# Nanobody variants against a DNA-directed DNA polymerase

The target was a DNA-directed DNA polymerase from a viral metagenome.

Target sequence: MEYSLKEGIGGMMTECSFLAIDLSQIELRVAAHVSQDPTMLDVFRNDGDMHMTTACHMFGLPPEKIEDKAHRRPAKTVNFGTIYLISAKGLWSQFQHEGLTEFSERDCQHFLDSWRETYPGFFDWVEEVKAEARRTGMVRDMFGRIRWIPELKSYLPYVREAGIRQAVNAPIQSGAGGILKEAMRRLTPIIHEWQTAYGVVCRPLLQVHDELIFEVEDEYIPIIAPQFHEVMCTAVELTVPVKVDVECGKNWKQLEAYTI

Starting nanobody, numbered sequentially along the chain: EVQLVESGGGLVQPGRSLTLSCAASGFTFSNMLVTWYRQAPGKQRELVAFIMAGIIYYADSVKGRFTISRDNAKNSIYLQMNSLRPEDTALYYCAAVVFLERRRRHLEQYWGQGTQVTVSS

Co-folded model of the target and the binder:
């Protein structure tokens, strides 16, 4: 299904494409940064894939035997569940929702135990955050922004436990969101210059999670894509590299990787 | 006719400095996007720095060591490269997005031929 995104000024036809730019595994990279977990740092500093690393440990398999659907996909669910403090029951429930019905709750507990063994520095950081949140009623993200957590004062135990999860979740989510916001802040004047000084179609269409989607004239994608890639990769300095994946195409459902 | 000519490359020892220049003829650099790229043998071309209507950007690998500047009177762009490292060894290109007055509403990117920078002991 082909879509013409925009005609040029004065009625001239201008061919445009979607340019999608995604912060690769940014929440996990933020988790590595804030926790300084040695395994996470090693993965990202060597341009690795944390889902692959987790899959290898979860299933006891070498990388060449890891299958995307059978191993890497469940490992991805475990990575995101665990950095947000999912329980074994919660992980099992999430697997049922995703159609991964072959894993029992006991299997899920083993997956969580494997994750703790693989990334022990993360939980050291979690305990530090929990202690600070209980003492102060608030947490700070990597930018120093404060989040107050009134749920920590509740008489209801499940509300207090949700408050603790918020205390751990907020620095990671706020860190990831802050990186994307800084990337947009730096891109905005460049986008404006393309539009006003050069008359080139280059406009933000939407933001979905850690991804920015632009409409760009085809002729200028080879210039704009490397610019945006470099600006986004360097928007914020972490103790691990920030990696950006670029995709391009005429059809939102069939975007292809774009080589910079 | 439009031309870009890079100069200033050479062989230098680590820790030394070089200044690359990119001289334009047939158009004016003023307010045009000018980008310095580099390409080492067997590697993909990478963006080093760009200047776009007063916005200056440096790739993380060169930030703090390299400085891009524009001299509109001489119609030239410079790349001052300090504290050079062996990994800076590459063929350096300047490229400009040029508005062609003879062509309605068309911008074209022009490239220089490149100037070699080799950093070795």
């Amino acid at each position: 299904m082909e879509y013409s995104l925009k005609e040029g000024i004065g009625g001239m036809m201008t061919e445009c494409s979607f340019l999608a730019i995604d912060l690769s595994q940014i929440e996990l990279r933020v988790a590595a940064h804030v926790s300084q977990d040695p395994t996470m740092l090693d993965v990202f500093r060597n341009d690795g894939d944390m889902h692959m690393t987790t899959a290898c440990h979860m299933f006891g398999l070498p990388p060449e035997k890891i299958e995307d659907k059978a191993h890497r996909r469940p490992a991805k669910t475990v990575n995101f569940g665990t950095i947000y403090l999912i329980s074994a029951k919660g992980l099992w429930s999430q697997f049922q929702h995703e159609g991964l019905t072959e894993f029992s709750e006991r299997d899920c507990q083993h997956f969580l135990d494997s994750w703790r063994e693989t990334y022990p520095g993360f939980f050291d950081w979690v305990e530090e955050v929990k202690a600070e949140a209980r003492r102060t009623g608030m947490v700070r993200d990597m930018f120093g922004r404060i989040r107050w957590i009134p749920e920590l004062k509740s008489y209801l135990p499940y509300v207090r436990e949700a408050g603790i999860r918020q205390a751990v979740n907020a620095p990671i989510q706020s860190g990831a969101g802050g990186i994307l916001k800084e990337a947009m802040r730096r891109l905005t004047p460049i986008i404006h210059e393309w539009q006003t000084a050069y008359g080139v179609v280059c406009r933000p269409l939407l933001q979905v999670h850690d991804e920015l989607i632009f409409e760009v004239e085809d002729e200028y994608i080879p210039i704009i894509a490397p610019q945006f890639h470099e600006v986004m990769c360097t928007a914020v300095e972490l103790t691990v590299p920030v990696k950006v994946d670029v995709e391009c195409g005429k059809n939102w459902k069939q975007l292809e990787a774009y080589t910079i | 006719e439009v031309q870009l000519v890079e100069s200033g490359g050479g062989l230098v020892q680590p820790g030394r400095s070089l200044t690359l220049s990119c001289a334009a003829s047939g158009f004016t650099f003023s307010n045009m996007l000018v980008t310095w790229y580099r390409q080492a043998p067997g590697k993909q071309r990478e963006l080093v720095a760009f200047i776009m209507a007063g916005i200056i950007y440096y790739a993380d690998s060169v930030k703090g060591r390299f400085t891009i500047s524009r001299d509109n009177a001489k119609n030239s762009i410079y790349l001052q490269m300090n504290s050079l490292r062996p990994e800076d060894t590459a063929l350096y290109y300047c490229a400009a997005v040029v508005f062609l007055e003879r062509r309605r509403r068309h911008l074209e990117q022009y490239w220089g031929q490149g100037t070699q920078v080799t950093v070795s002991s």

Every structure described here, and every gain, loss or lack of change in binding, was computed rather than measured.

## 1. p.Arg105Asn

According to the structural model, p.Arg105Asn in CDR3 left binding essentially unaffected. Arg105 had formed a salt bridge with target Glu217 and a hydrogen bond to the backbone of target Gly199. The shorter, neutral asparagine only brushed target Thr14, Glu219 and Tyr220, suggesting that the arginine's polar contacts added little. The starting design remained the baseline, the best design so far.

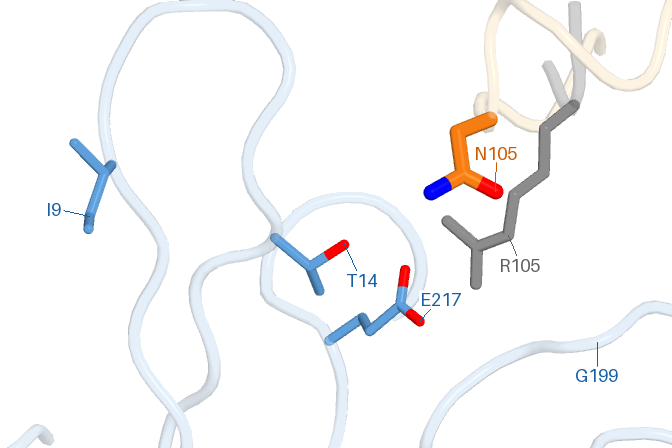
The p.Arg105Asn swap, with the old side chain in gray, the new one in orange, and target Ile9, Thr14, Gly199 and Glu217 in blue. In every panel, a dashed line is a polar contact in that particular model; a bond that most other predictions lack is treated as absent in the text.

## 2. p.Phe50Leu, p.Ala59Thr and p.Arg105Asn

The computed verdict on p.Phe50Leu and p.Ala59Thr in CDR2, together with p.Arg105Asn, was greatly reduced binding. The mutant could not be placed reliably on the target. Phe50 had packed against target Ile190, Gln227 and Val231, whereas Ala59 had only grazed target Glu230. Losing the broad aromatic ring was a plausible cause, although the CDR2 swaps were not tested separately. The baseline was kept.

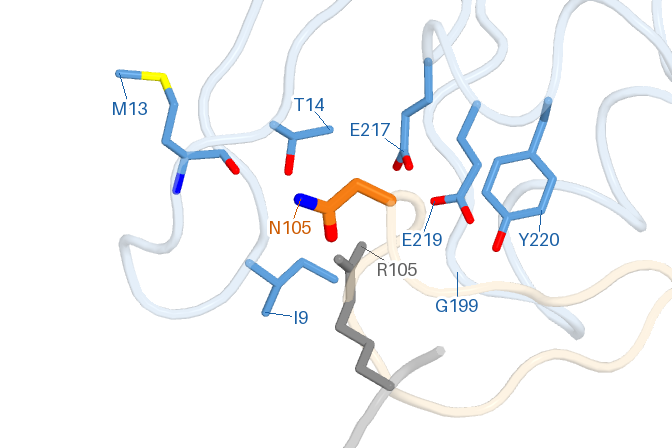
The p.Arg105Asn swap, with the mutant laid onto the earlier design's pose, near target Thr14, Gly199, Glu217 and Tyr220.

## 3. p.Tyr57Phe

Once p.Tyr57Phe was made in CDR2, the binder was predicted to grip the target more tightly than the baseline did. Tyr57 had rested on target Val231 and hydrogen-bonded to target Thr234. Phenylalanine, lacking the hydroxyl, packed against both and against target Glu230. The pose shifted, and binder Met52 also reached target Ile190. This helical surface apparently rewarded ring packing more than the hydrogen bond. The swap was carried forward.

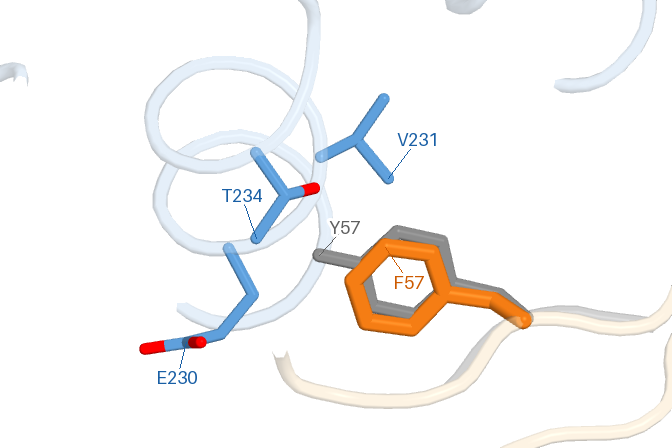
The p.Tyr57Phe swap beside target Glu230, Val231 and Thr234.

## 4. p.Leu33Ser

With p.Leu33Ser in CDR1, the complex was expected to be far less stable. Leu33 had packed against target Trp194 while its backbone hydrogen-bonded to target Tyr198, and the mutant had no dependable pose. Serine retains the backbone groups but is small and polar, so the loss probably came from removing nonpolar cover from the tryptophan. Leucine stayed in the baseline.

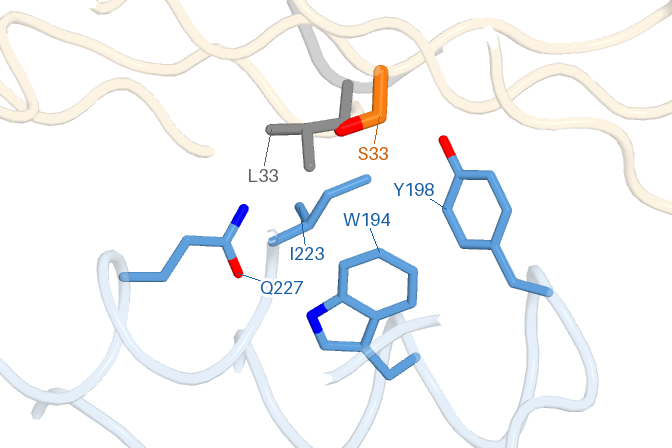
The p.Leu33Ser swap with target Trp194, Tyr198, Ile223 and Gln227.

## 5. p.Arg105Lys

In the structural model, p.Arg105Lys left binding about the same. Lysine preserved the positive charge but lost the salt bridge to target Glu217 and found no lasting partner. The pose shifted, and binder Val97 lost its packing against target Ile223. The salt bridge again appeared dispensable, as exposed ion pairs often are. The swap was not retained.

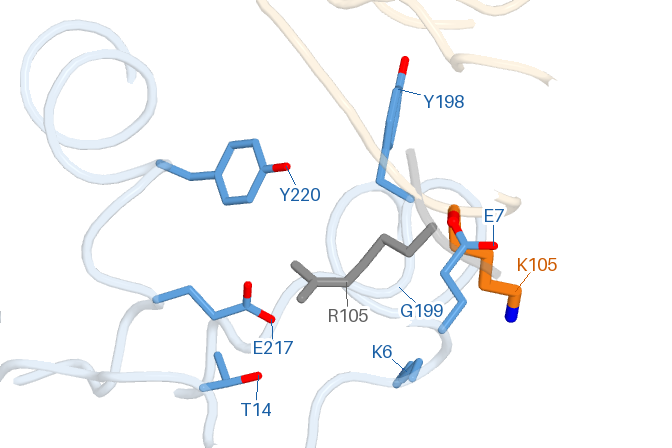
The p.Arg105Lys swap with nearby target residues, including Glu7, Gly199 and Glu217.

## 6. p.Met52Tyr, p.Ala53Lys and p.Arg105Lys

For p.Met52Tyr and p.Ala53Lys in CDR2, combined with p.Arg105Lys, the predicted verdict was much weaker binding. No trustworthy pose emerged. The flexible Met52 had fitted among target Ile190, Glu193, Trp194 and Tyr198, while Ala53 lay at the edge of target Glu193. A rigid tyrosine ring may have fitted poorly there, but its effect could not be separated from those of the lysines. The baseline stood.

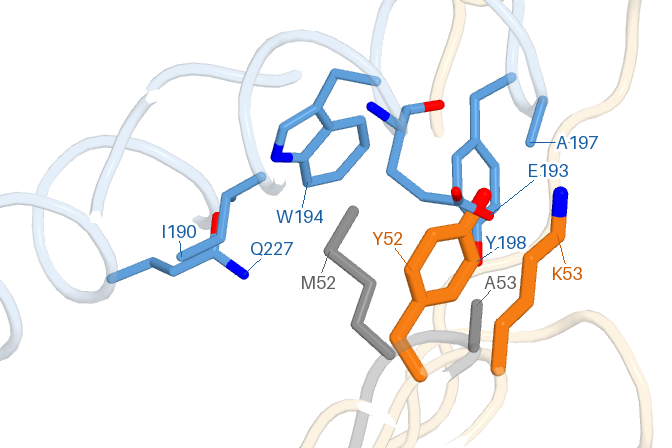
The p.Met52Tyr and p.Ala53Lys swaps, laid onto the earlier design's pose, near target Ile190, Glu193, Trp194 and Tyr198.

## 7. p.Ala53Asp

After p.Ala53Asp, the binder was predicted to hold the target about as tightly as the baseline did. Alanine's slight contact with target Glu193 gave way to a close approach of like charges, and the pose shifted. Such a pairing is normally unfavorable, but water or the altered pose may have softened the repulsion. Alanine was kept.

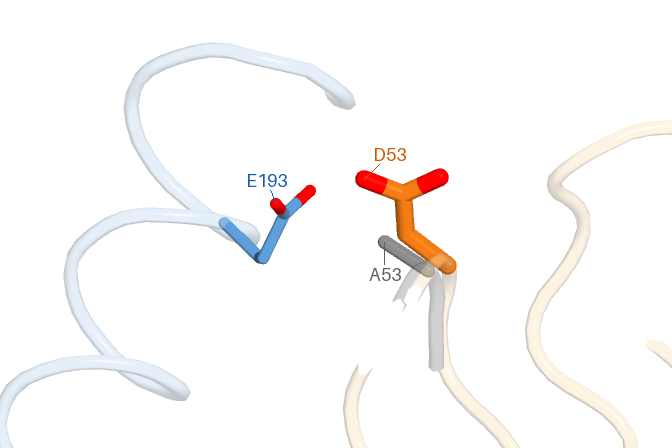
The p.Ala53Asp swap beside target Glu193.

## 8. p.Phe99Arg

When the binder acquired p.Phe99Arg in CDR3, the modelled complex became more stable. Phe99 had made no persistent target contact, whereas arginine hydrogen-bonded to the backbone of target Ala197. In the shifted pose, binder Gln109 gained packing against target Tyr220, and binder Asn31 lost its backbone hydrogen bond to target Tyr198. A long hydrogen-bond donor seemed more useful here than an unengaged ring. Arg99 joined Phe57 in the baseline.

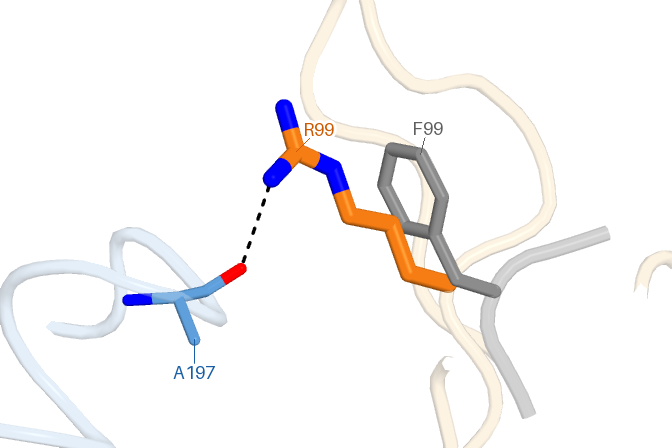
The p.Phe99Arg swap beside target Ala197.

## 9. p.Phe29Ser

According to the model, p.Phe29Ser in CDR1 had no appreciable effect on binding. Neither side chain engaged the target consistently, which probably explained why so large a chemical change was tolerated. The baseline did not change.

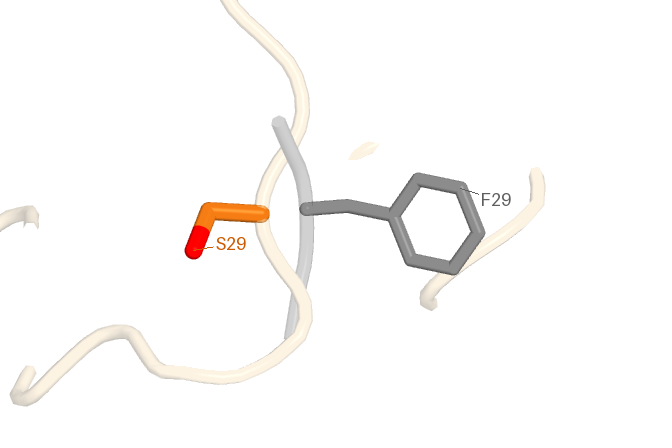
The p.Phe29Ser swap, with no target residue close enough to be drawn.

## 10. p.Leu33Asn, p.Ala53Gly and p.Arg105Lys

The computed verdict on p.Leu33Asn, p.Ala53Gly and p.Arg105Lys was sharply reduced binding. None of the new residues kept a stable contact, whereas Leu33 had engaged target Trp194 and Tyr198, Ala53 target Glu193, and Arg105 target Glu217. The pose moved, and packing was also lost between binder Met52 and target Tyr198, binder Phe57 and target Thr234, and binder Gln109 and target Tyr220. By analogy with mutant 4, a polar residue at position 33 was the likeliest cause, though it was not isolated here. All three swaps were dropped.

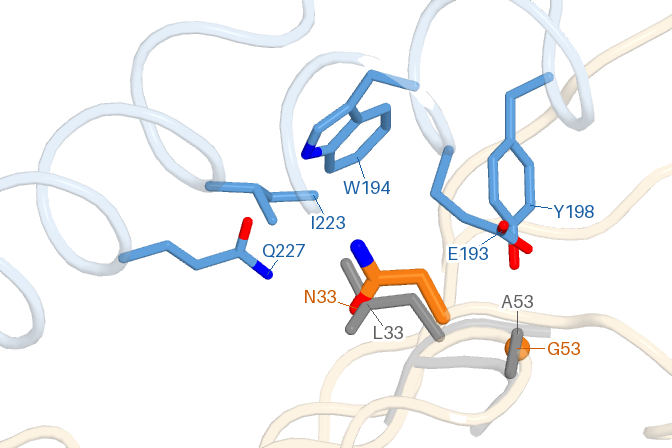
The p.Leu33Asn and p.Ala53Gly swaps with target Glu193, Trp194, Tyr198, Ile223 and Gln227.

## 11. p.Met32Gly, p.Leu33Val and p.Val97Ala

Once p.Met32Gly and p.Leu33Val were made in CDR1 and p.Val97Ala in CDR3, the binder was predicted to grip more tightly than the baseline did. Positions 32 and 33 lost their backbone hydrogen bonds to target Tyr198, which Gly32 only skimmed. Val33, however, packed against that tyrosine as well as target Trp194. Val97 had lain against target Trp194, Tyr198 and Tyr220, while Ala97 merely brushed target Ile223.

Elsewhere, the backbone of binder Ala53 gained a hydrogen bond to target Tyr198, and binder Ile55 met target Glu193. Binder Arg99 moved its hydrogen bond from the backbone of target Ala197 to that of Tyr198. Binder Phe50 and Phe57 lost packing against target Val231 and Thr234, respectively. The smaller side chains may have let the loops settle better around the target's aromatic rings, but no single swap could be credited. All three entered the baseline.

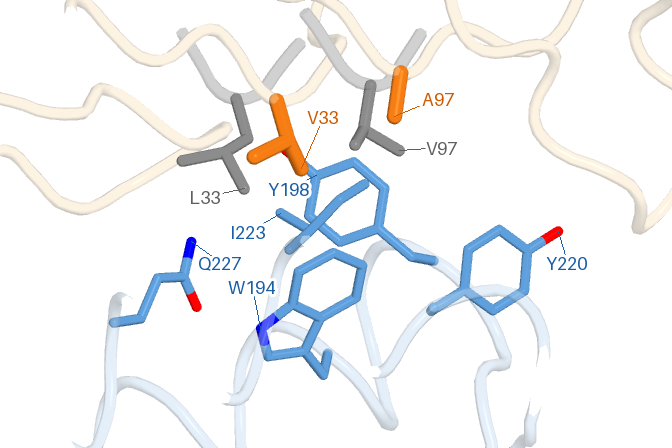
The p.Leu33Val and p.Val97Ala swaps with target Trp194, Tyr198, Tyr220, Ile223 and Gln227.

## 12. p.Gly32Trp

With p.Gly32Trp, the complex was expected to be less stable. Despite its bulk, tryptophan made only glancing contact with target Tyr198, as glycine had, and binder Phe50 regained packing against target Val231. These contacts did not explain the decline. Gly32 was kept.

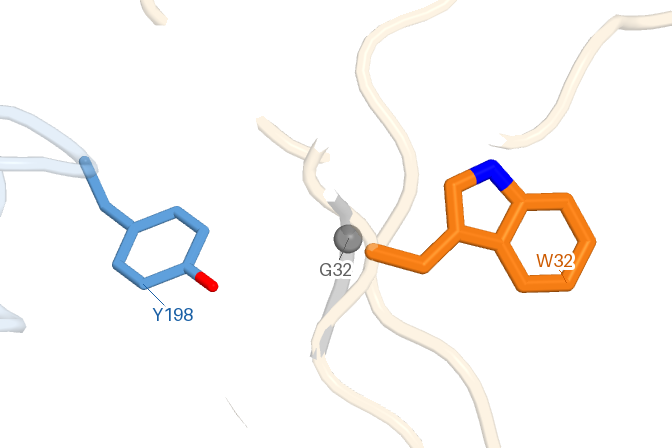
The p.Gly32Trp swap beside target Tyr198.

## 13. p.Gly32Leu, p.Gly54Thr and p.Leu107Met

According to the structural model, p.Gly32Leu in CDR1, p.Gly54Thr in CDR2 and p.Leu107Met in CDR3 together left binding about unchanged. Leu32 had no lasting target contact. Thr54 kept glycine's backbone hydrogen bond to target Glu193 and added one through its hydroxyl. Leu107 had packed against target Tyr198 and Tyr220, with its backbone bonded to the latter. Met107 instead lay against target Glu219, Tyr220 and Ile223, with its backbone bonded to Glu219.

Binder Met52 gained packing against target Ile190, but binder His106 lost hydrogen bonds to target Glu219 and Tyr220, as did binder Gln109 to the backbone of that glutamate. Gains and losses may have cancelled, and the baseline stood.

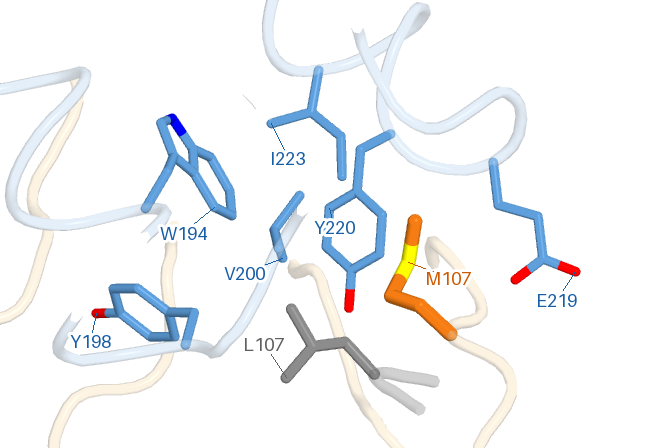
The p.Leu107Met swap with nearby target residues, including Tyr198, Glu219, Tyr220 and Ile223.

## 14. p.Ala53Leu, p.Gly54Asp and p.Leu107Ile

The predicted verdict on p.Ala53Leu, p.Gly54Asp and p.Leu107Ile was far weaker binding. Leu53 lost the backbone hydrogen bond to target Tyr198 and only grazed the helix. Asp54 lost the backbone bond to target Glu193, possibly through charge repulsion. Ile107 still packed against target Tyr220 but gave up its backbone bond there and its packing against target Tyr198. Binder His106 also lost its bond to target Tyr220, although binder Phe50 regained target Val231. The lost hydrogen bonds plausibly contributed, but the blame could not be divided among the swaps, and none was retained.

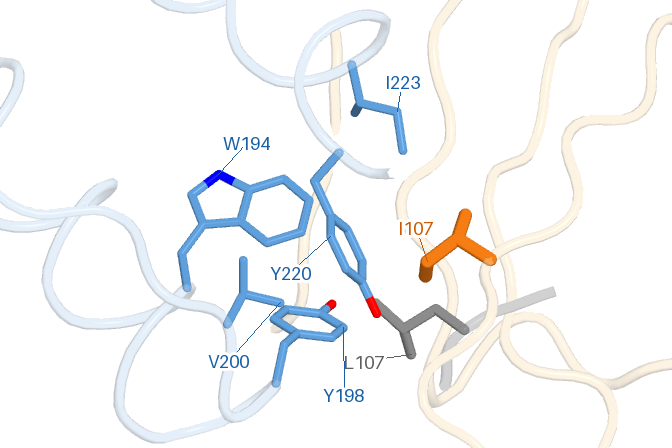
The p.Leu107Ile swap with target Trp194, Tyr198, Val200, Tyr220 and Ile223.

## 15. p.Met52Gly, p.Ala59Leu and p.Arg105Val

After p.Met52Gly, p.Ala59Leu and p.Arg105Val, the binder was predicted to hold the target far more loosely than the baseline did. Its placement on the target was uncertain. Met52 had packed against target Glu193, Trp194 and Tyr198, Ala59 had rested on target Glu230, and Arg105 had bonded to the backbone of target Gly199. Removing the methionine side chain probably uncovered the aromatic patch, although crowding by Leu59 or an effect of Val105 could not be excluded. The baseline was kept.

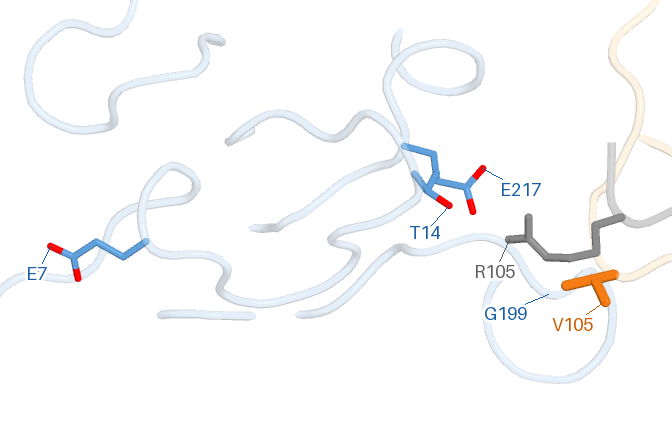
The p.Arg105Val swap with target Glu7, Thr14, Gly199 and Glu217.

## The resulting design and what the predictions favored

Mutant 11 was the best design overall. It carried p.Met32Gly, p.Leu33Val, p.Tyr57Phe, p.Val97Ala and p.Phe99Arg, and was predicted to bind far better than the starting nanobody, with a confidently modelled interface.

Final sequence: EVQLVESGGGLVQPGRSLTLSCAASGFTFSNGVVTWYRQAPGKQRELVAFIMAGIIFYADSVKGRFTISRDNAKNSIYLQMNSLRPEDTALYYCAAAVRLERRRRHLEQYWGQGTQVTVSS

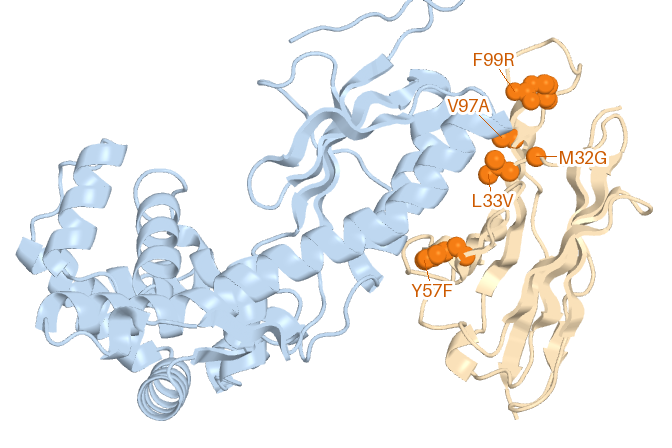
The whole final complex, with the target in pale blue, the binder in pale orange and the side chains that differ from the start as orange spheres.

The predictions favored nonpolar cover for the helical patch around target Trp194 and Tyr198, supplied by an aliphatic residue at binder position 33 and a flexible methionine at 52. Small residues at binder positions 32 and 97 were favored in combination with Val33. Binder Phe50 and Ile55 covered target Ile190, and phenylalanine outperformed tyrosine at 57, against target Glu230 and Val231.

Hydrogen bonds surrounded this core. The favored binder had Arg99 reaching the target backbone, the backbones of Ala53 and Gly54 bonded to target Tyr198 and Glu193, and His106, Leu107 and Gln109 engaging the helix bearing target Glu219 and Tyr220. Binder positions 29 and 105 tolerated the single swaps tried.

The clearest things to avoid in the binder were a polar residue at 33 and tryptophan at 32. On the less direct evidence of combined swaps, the predictions also disfavored replacing Phe50 or Met52, or disturbing the backbone hydrogen bonds at 53, 54 and 107 together.